# Single edits in a minibinder against a pentatricopeptide repeat protein

The target is a pentatricopeptide repeat-containing protein from Mesangiospermae.

Target sequence: MNSRHYCYLIFQKLLREKVAFLLLYTTVALVSKLPNDKEVIYGALDRWTAWATEFPVIATAKALEILRRRNQWLRIIQVTKWLLSKGQVLTMETYDTLLVAFNMEGRIDEAESIWKYL

Starting binder sequence: GVVDELMALLSDPGSTNAEIVKAMTRLFTSGSPEDMKEFYDFLVANEDKADRLMAAVDAAIDADN

Structure prediction before any mutation:
């Protein structure tokens, strides 16, 4: 395999990863336009993952950043719980975002529980 | 269906961000796994349309601030 062919294969892989990120990002970003209901939100997120072969941790982190900028605290909690339901290990940044979301929703006991282990 | 609508909207430079976001929301709420795969394949084949979609979603989200 020559270097030009190898570069093309890498480019195609990066493009597929970009599109997978885009679809997750748009799902999570548009979650604010959906009813704040676990079944609706989990259903939309699960629809995305039904055909995915690998769970993109980076795309999820970016999507949560957008929800935080938009003060979508309840949706952050739901997306983060969805991540846990899929067996994902959360980053420290994601735990910080979850802590902020619990505080903003007045769920202080849940925020204190997380804070103790950070 | 909704994927055909999205592909037409993303290919038409006259489309608004609101039209694109509305169609995307319909895809996420009522699309089948087959619809999602078809749209995914379209975006992989058409990076400029994927960029257009990202721009439309970003603009609509920012406008709600």
């Amino acid at each position: 395999m020559n270097s030009r062919h190898y570069c093309y294969l890498i480019f195609q892989k990066l493009l597929r990863e970009k599109v997978a990120f885009l679809l997750l990002y748009t799902t999570v970003a548009l979650v604010s336009k959906l009813p704040n209901d676990k079944e609706v939100i989990y259903g939309a997120l699960d629809r995305w993952t039904a055909w995915a072969t690998e769970f993109p941790v980076i795309a999820t982190a970016k999507a949560l950043e957008i929800l935080r900028r938009r003060n979508q605290w309840l949706r952050i909690i739901q997306v983060t719980k969805w991540l846990l339901s899929k067996g994902q290990v959360l980053t420290m940044e994601t735990y910080d975002t979850l802590l902020v979301a619990f505080n903003m929703e007045g769920r202080i006991d849940e925020a204190e529980s997380i804070w103790k282990y950070l | 269906g909704v994927v055909d609508e999205l592909m037409a909207l993303l290919s038409d430079p006259g489309s608004t961000n609101a039209e694109i976001v509305k169609a995307m929301t319909r895809l996420f709420t009522s699309g089948s796994p087959e619809d999602m795969k078809e749209f995914y394949d379209f975006l992989v084949a058409n990076e400029d349309k994927a960029d257009r979609l990202m721009a439309a979603v970003d603009a609509a989200i920012d406008a709600d601030n």

All structures and effects on binding described here are computed, and none has been measured in an assay.

1. With K37M in place, the target is predicted to be engaged worse than by the template (the best design so far, here the starting sequence). Binder Lys37, in helix 3, only grazes target Trp51. The mutant cannot be placed reliably on the target, so its contacts offer no explanation for the cost of removing this charge.

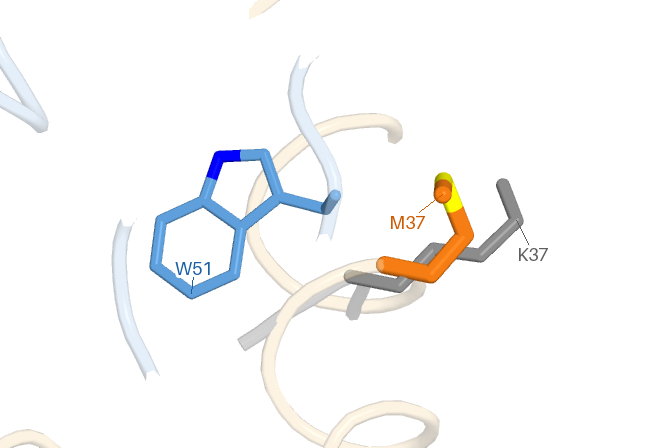
K37M beside target Trp51, with the old side chain in gray, the new one in orange and the target in blue. In every panel, a dashed line is a polar contact in that particular model; the description keeps to bonds found in a majority of the models.

2. D58E, when placed in the template, favorably shifts predicted binding. Binder Asp58, in helix 4, hydrogen-bonds to target Tyr25. Glu58 keeps that bond, packs against the same tyrosine and adds a salt bridge to target Arg70. The extra methylene probably brings the carboxylate within reach of the arginine. The edit is carried forward.

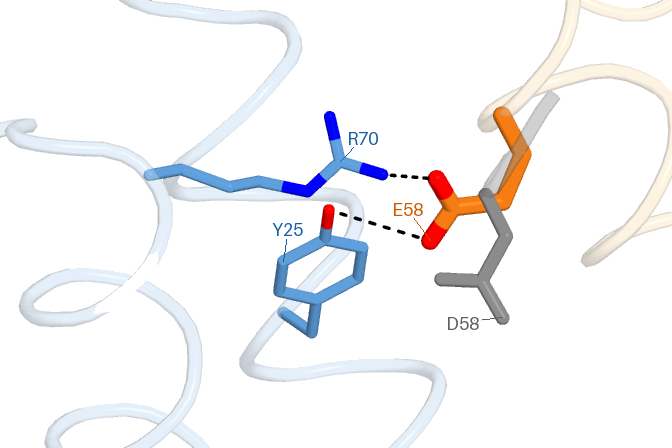
D58E with target Tyr25 and Arg70.

3. Carrying M36V, the binder is severely impaired in predicted binding relative to the template. Binder Met36, in helix 3, rests against target Arg47 and Trp48, whereas the mutant has no dependable bound arrangement. Valine may be too short to reach these residues, and its β-branch is less suited to a helix.

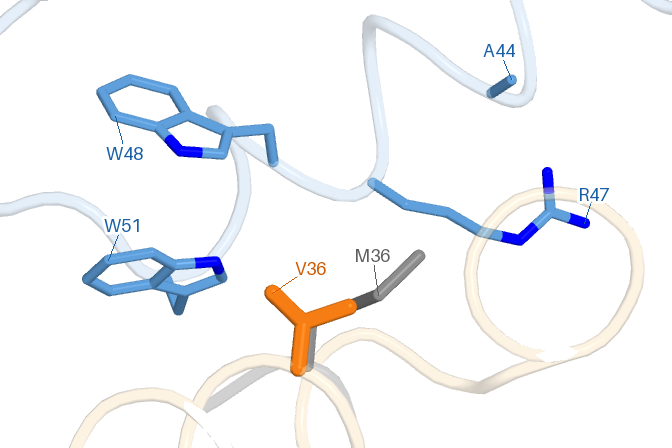
M36V with target Ala44, Arg47, Trp48 and Trp51.

4. L43I pushes predicted binding sharply downward. Binder Leu43, in helix 3, makes hydrophobic contact with target Val19 and Leu23, and the mutant's position on the target is uncertain. Because the two side chains are isomers, the loss suggests a requirement for shape, with branching next to the backbone poorly accommodated.

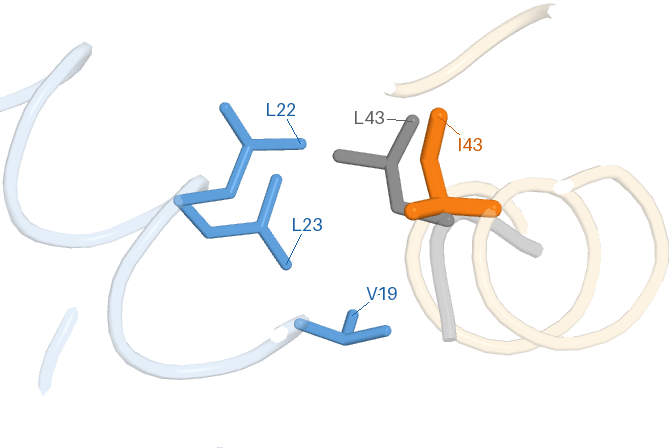
L43I with target Val19, Leu22 and Leu23.

5. The M36N mutant is set against the template, and its predicted binding is inferior. Binder Asn36 keeps the methionine's contact with target Trp48 but exchanges target Arg47 for Trp51. Elsewhere, binder Val21 gains target Lys33 and binder Phe28 loses target Val31. A short polar amide is probably a poor substitute for a nonpolar chain beside these tryptophans.

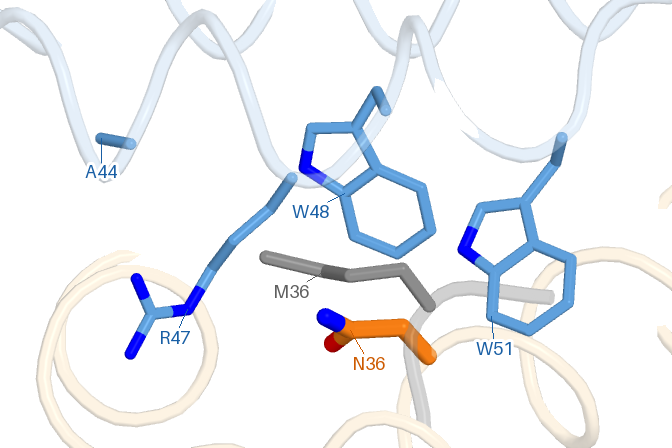
M36N with target Ala44, Arg47, Trp48 and Trp51.

6. With E47H in place, the target is expected to be engaged far worse than by the template. Binder Glu47, in helix 4, lies against target Leu15 and forms a salt bridge with target Lys18. No trustworthy complex emerges for the mutant. Histidine lacks the negative charge that complements the lysine, which plausibly contributes to the loss.

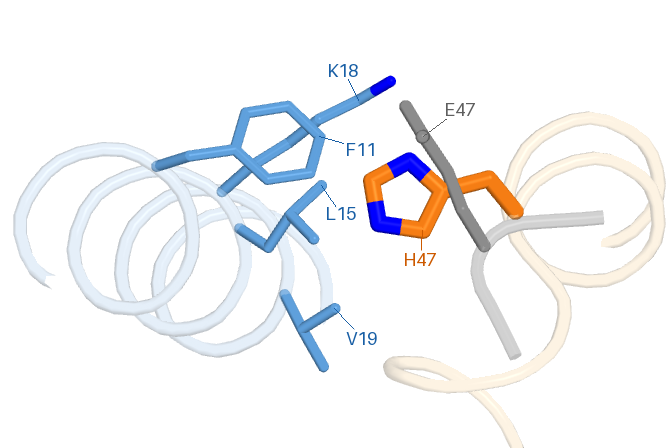
E47H with target Phe11, Leu15, Lys18 and Val19.

7. I61M, introduced into the template, shifts modelled binding favorably. Binder Ile61, in helix 4, touches target Tyr25 and Ala29, while Met61 meets target Ala29, Arg70, Gln72 and Arg75. The longer, flexible chain appears to reach a further patch, where the carbon stems of polar side chains can provide a packing surface. The edit joins D58E in the template.

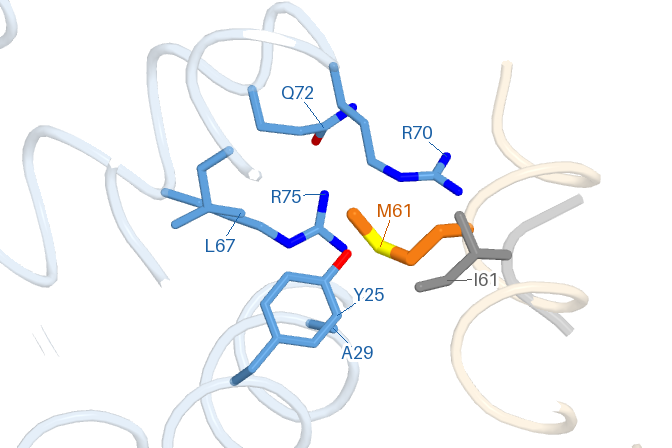
I61M with target Tyr25, Ala29, Leu67, Arg70, Gln72 and Arg75.

8. Carrying Y40F, the binder is strongly impaired in computed binding. Binder Tyr40, in helix 3, contacts target Arg16, Val19, Leu23 and Trp51, and Phe40 retains these and adds target Ala20. Binder Met24 gains target Thr26, while binder Phe28 and Met36 lose target Val31 and Arg47, respectively. These modest changes do not explain why removing the hydroxyl costs so much.

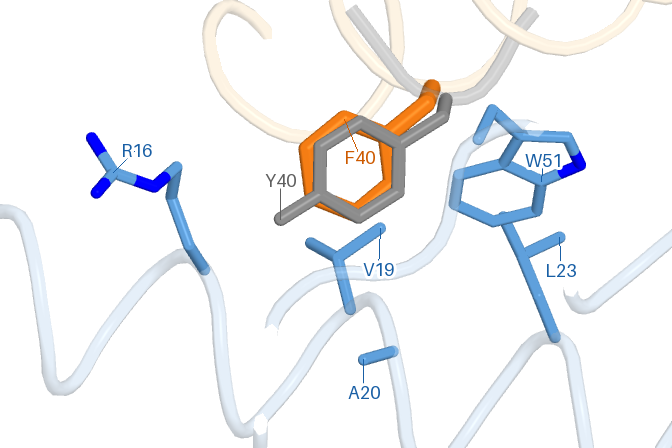
Y40F with target Arg16, Val19, Ala20, Leu23 and Trp51.

9. L43Y drives predicted binding steeply downward. Binder Tyr43 still touches target Val19, but meets target Leu22 in place of Leu23. Among other rearrangements, binder Tyr40 also leaves target Leu23 and gains target Leu15. The ring seems too bulky for this site, which together with L43I suggests a close fit around leucine.

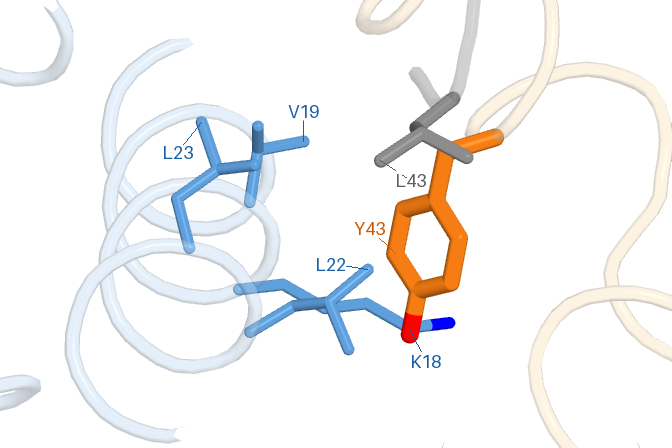
L43Y with target Lys18, Val19, Leu22 and Leu23.

10. The M36L mutant is compared with the template, and its predicted binding is essentially indistinguishable. Like methionine, binder Leu36 lies against target Arg47 and Trp48. Taken with the valine and asparagine mutants, this suggests that the position needs a nonpolar chain of sufficient reach. The template keeps Met36.

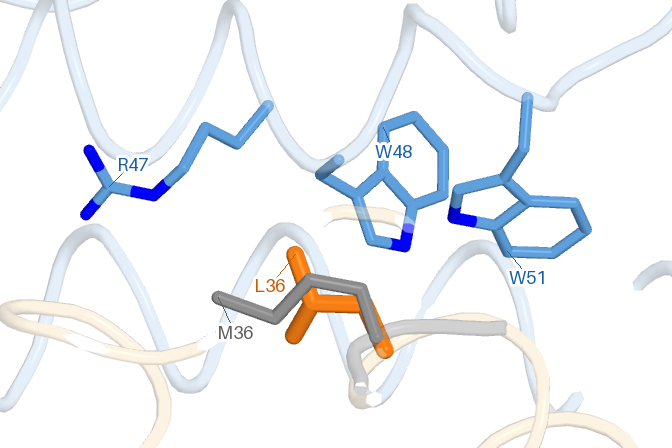
M36L with target Arg47, Trp48 and Trp51.

11. With V57T in place, the target is predicted to be engaged about as well as by the template. Binder Thr57, in helix 4, preserves valine's contacts with target Tyr25 and Thr26 and adds target Leu30, while binder Leu53 shifts from target Leu22 to Thr26. The similar shapes of threonine and valine probably account for the tolerance. The edit is not adopted.

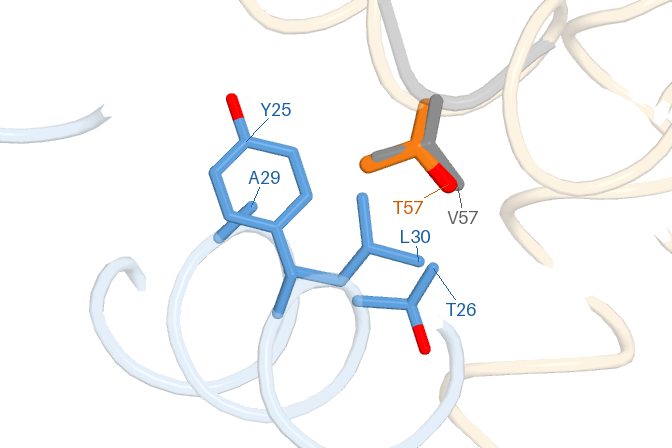
V57T with target Tyr25, Thr26, Ala29 and Leu30.

12. F28L, when placed in the template, produces a large favorable shift in predicted binding. Binder Phe28, in helix 2, contacts target Thr26, Thr27, Leu30, Val31 and Trp48, and its backbone hydrogen-bonds to target Arg47. Leu28 gives up that bond and target Thr26 but holds the rest. Meanwhile, binder Met24 gains target Thr26 and binder Met36 gains target Ala44 and Trp51, although some contacts elsewhere lapse. The smaller side chain may let its neighbors settle more closely onto the target. The template becomes F28L/D58E/I61M.

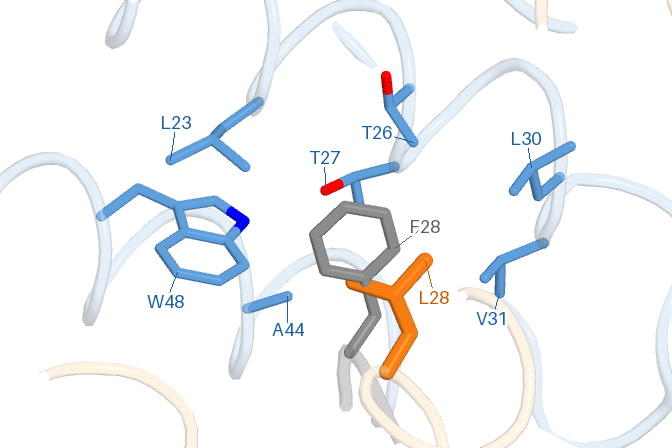
F28L with target Thr26, Thr27, Leu30, Val31, Ala44 and Trp48.

13. Carrying L53M, the binder is impaired in predicted binding relative to the new template. Either side chain at this helix 4 position touches target Leu22. Farther away, binder Leu28 picks up target Thr26 and the backbone bond to target Arg47, while binder Met36 loses target Ala44 and Trp51. The cost may lie in this partial reversal of the fit that accompanies F28L.

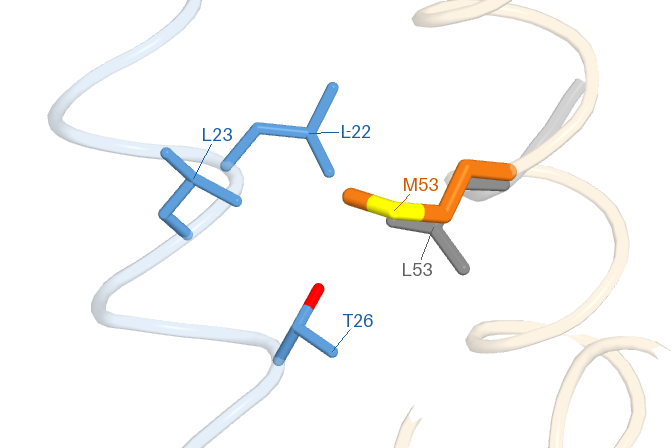
L53M with target Leu22, Leu23 and Thr26.

14. K37A pushes computed binding downward. In the current template, binder Lys37 leans on target Trp51, whereas Ala37 makes no lasting contact with the target. Binder Met36 again loses target Ala44 and Trp51. Since methionine also fares worse here, lysine's charge may matter as well as its length, although no salt bridge is seen.

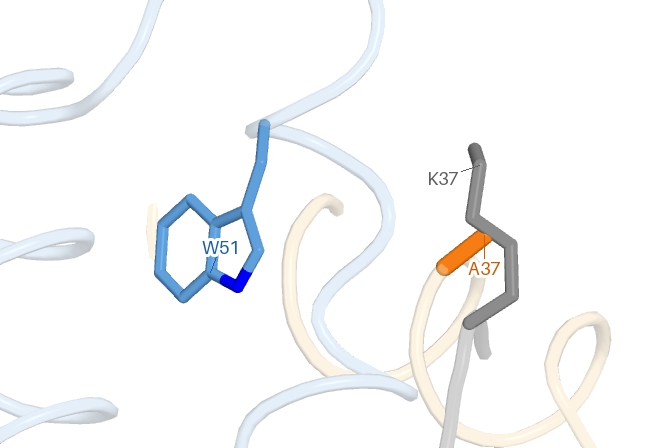
K37A with target Trp51.

15. Set against the template, the A50W mutant shows inferior predicted binding. Binder Ala50, in helix 4, scarcely reaches target Leu22, while Trp50 spreads over target Leu15, Lys18, Val19 and Leu22. However, binder Leu28, Pro33 and Met36 lose target Trp48, Arg47 and Ala44, respectively. The indole may gain local contact at the expense of the fit across the interface.

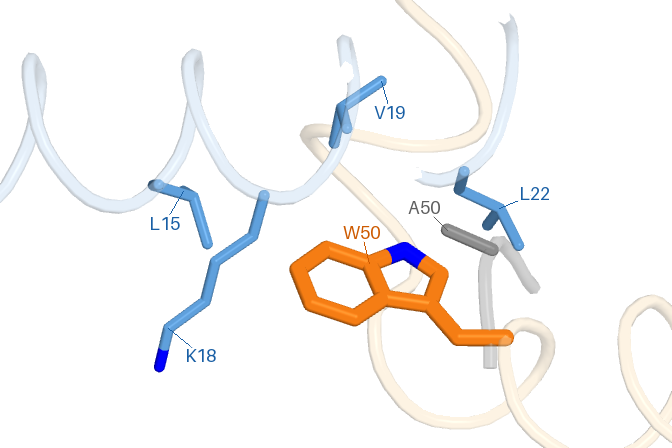
A50W with target Leu15, Lys18, Val19 and Leu22.

16. With T25M in place, modelled engagement of the target is far worse than with the template. Binder Thr25, in helix 2, only brushes target Leu30 and Leu34, while Met25 presses against both and against target Lys33. Binder Met36 loses target Trp51, and binder Tyr40 loses target Trp48. Added bulk may again displace the binder from the tryptophans.

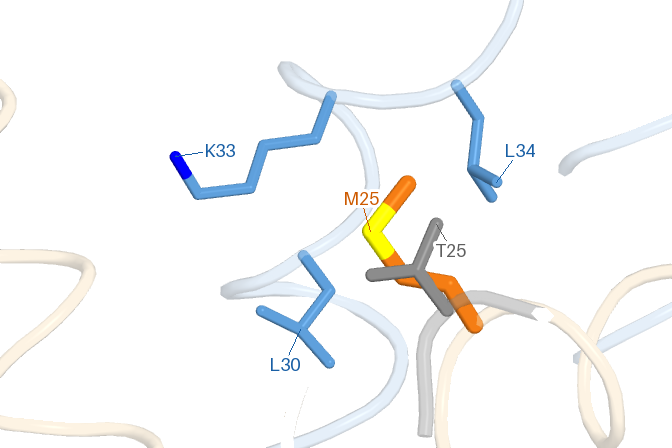
T25M with target Leu30, Lys33 and Leu34.

17. L6I, when placed in the template, leaves predicted binding about where it was. Binder position 6 lies in helix 1, and neither side chain makes persistent contact with the target, which probably explains why this conservative exchange is neutral. Leu6 is retained.

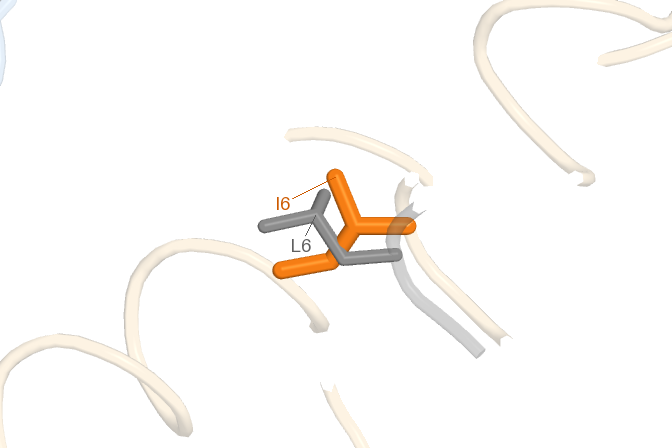
L6I, with no target residue near enough to be drawn.

18. Carrying Y40A, the binder is roughly unchanged in predicted binding. Binder Tyr40 covers target Val19, Leu23, Trp48 and Trp51, of which Ala40 keeps only Trp51. That tryptophan gains a hydrogen bond from binder Asp41 and packing from binder Val44, which may compensate. Neither the ring nor its hydroxyl therefore appears indispensable, and the Y40F result remains unexplained. The template keeps Tyr40.

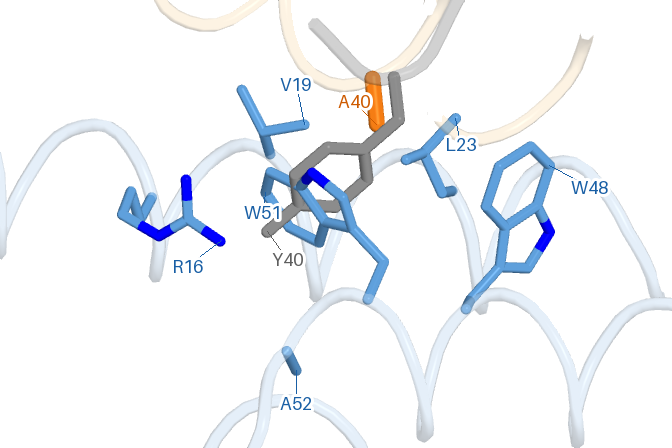
Y40A with target Arg16, Val19, Leu23, Trp48, Trp51 and Ala52.

The best design overall is F28L/D58E/I61M, which is predicted to bind far better than the starting sequence, through a confidently modelled interface.

Final binder sequence: GVVDELMALLSDPGSTNAEIVKAMTRLLTSGSPEDMKEFYDFLVANEDKADRLMAAVEAAMDADN

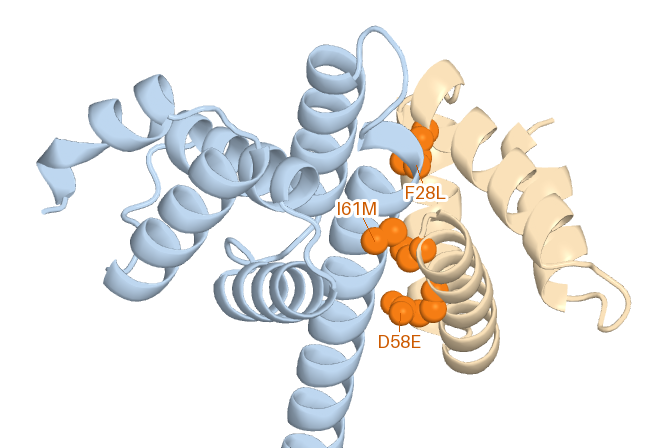
The whole final complex, with the target in pale blue, the binder in pale orange and the side chains changed by F28L/D58E/I61M as orange spheres.

The predictions favor a binder that covers this target's nonpolar helical surface with medium-sized hydrophobic side chains. Binder position 28 prefers leucine to phenylalanine against target Leu30, Val31 and Trp48. Binder position 36 takes methionine or leucine beside target Arg47 and Trp48, and position 43 favors leucine against target Val19 and Leu23. Around this core, longer side chains are favored: binder Glu47 and Glu58 pair with target Lys18 and Arg70, binder Met61 reaches target Gln72 and Arg75, and binder Lys37 lies on target Trp51.

The predictions disfavor short or polar residues at binder position 36, β-branching or an aromatic ring at 43, removal of the charge at 37 or 47, and methionine at 53. Binder position 40 accepts tyrosine or alanine but fares badly with phenylalanine. Extra bulk at binder positions 25 and 50 is also best avoided, since it adds local contact yet lowers predicted binding.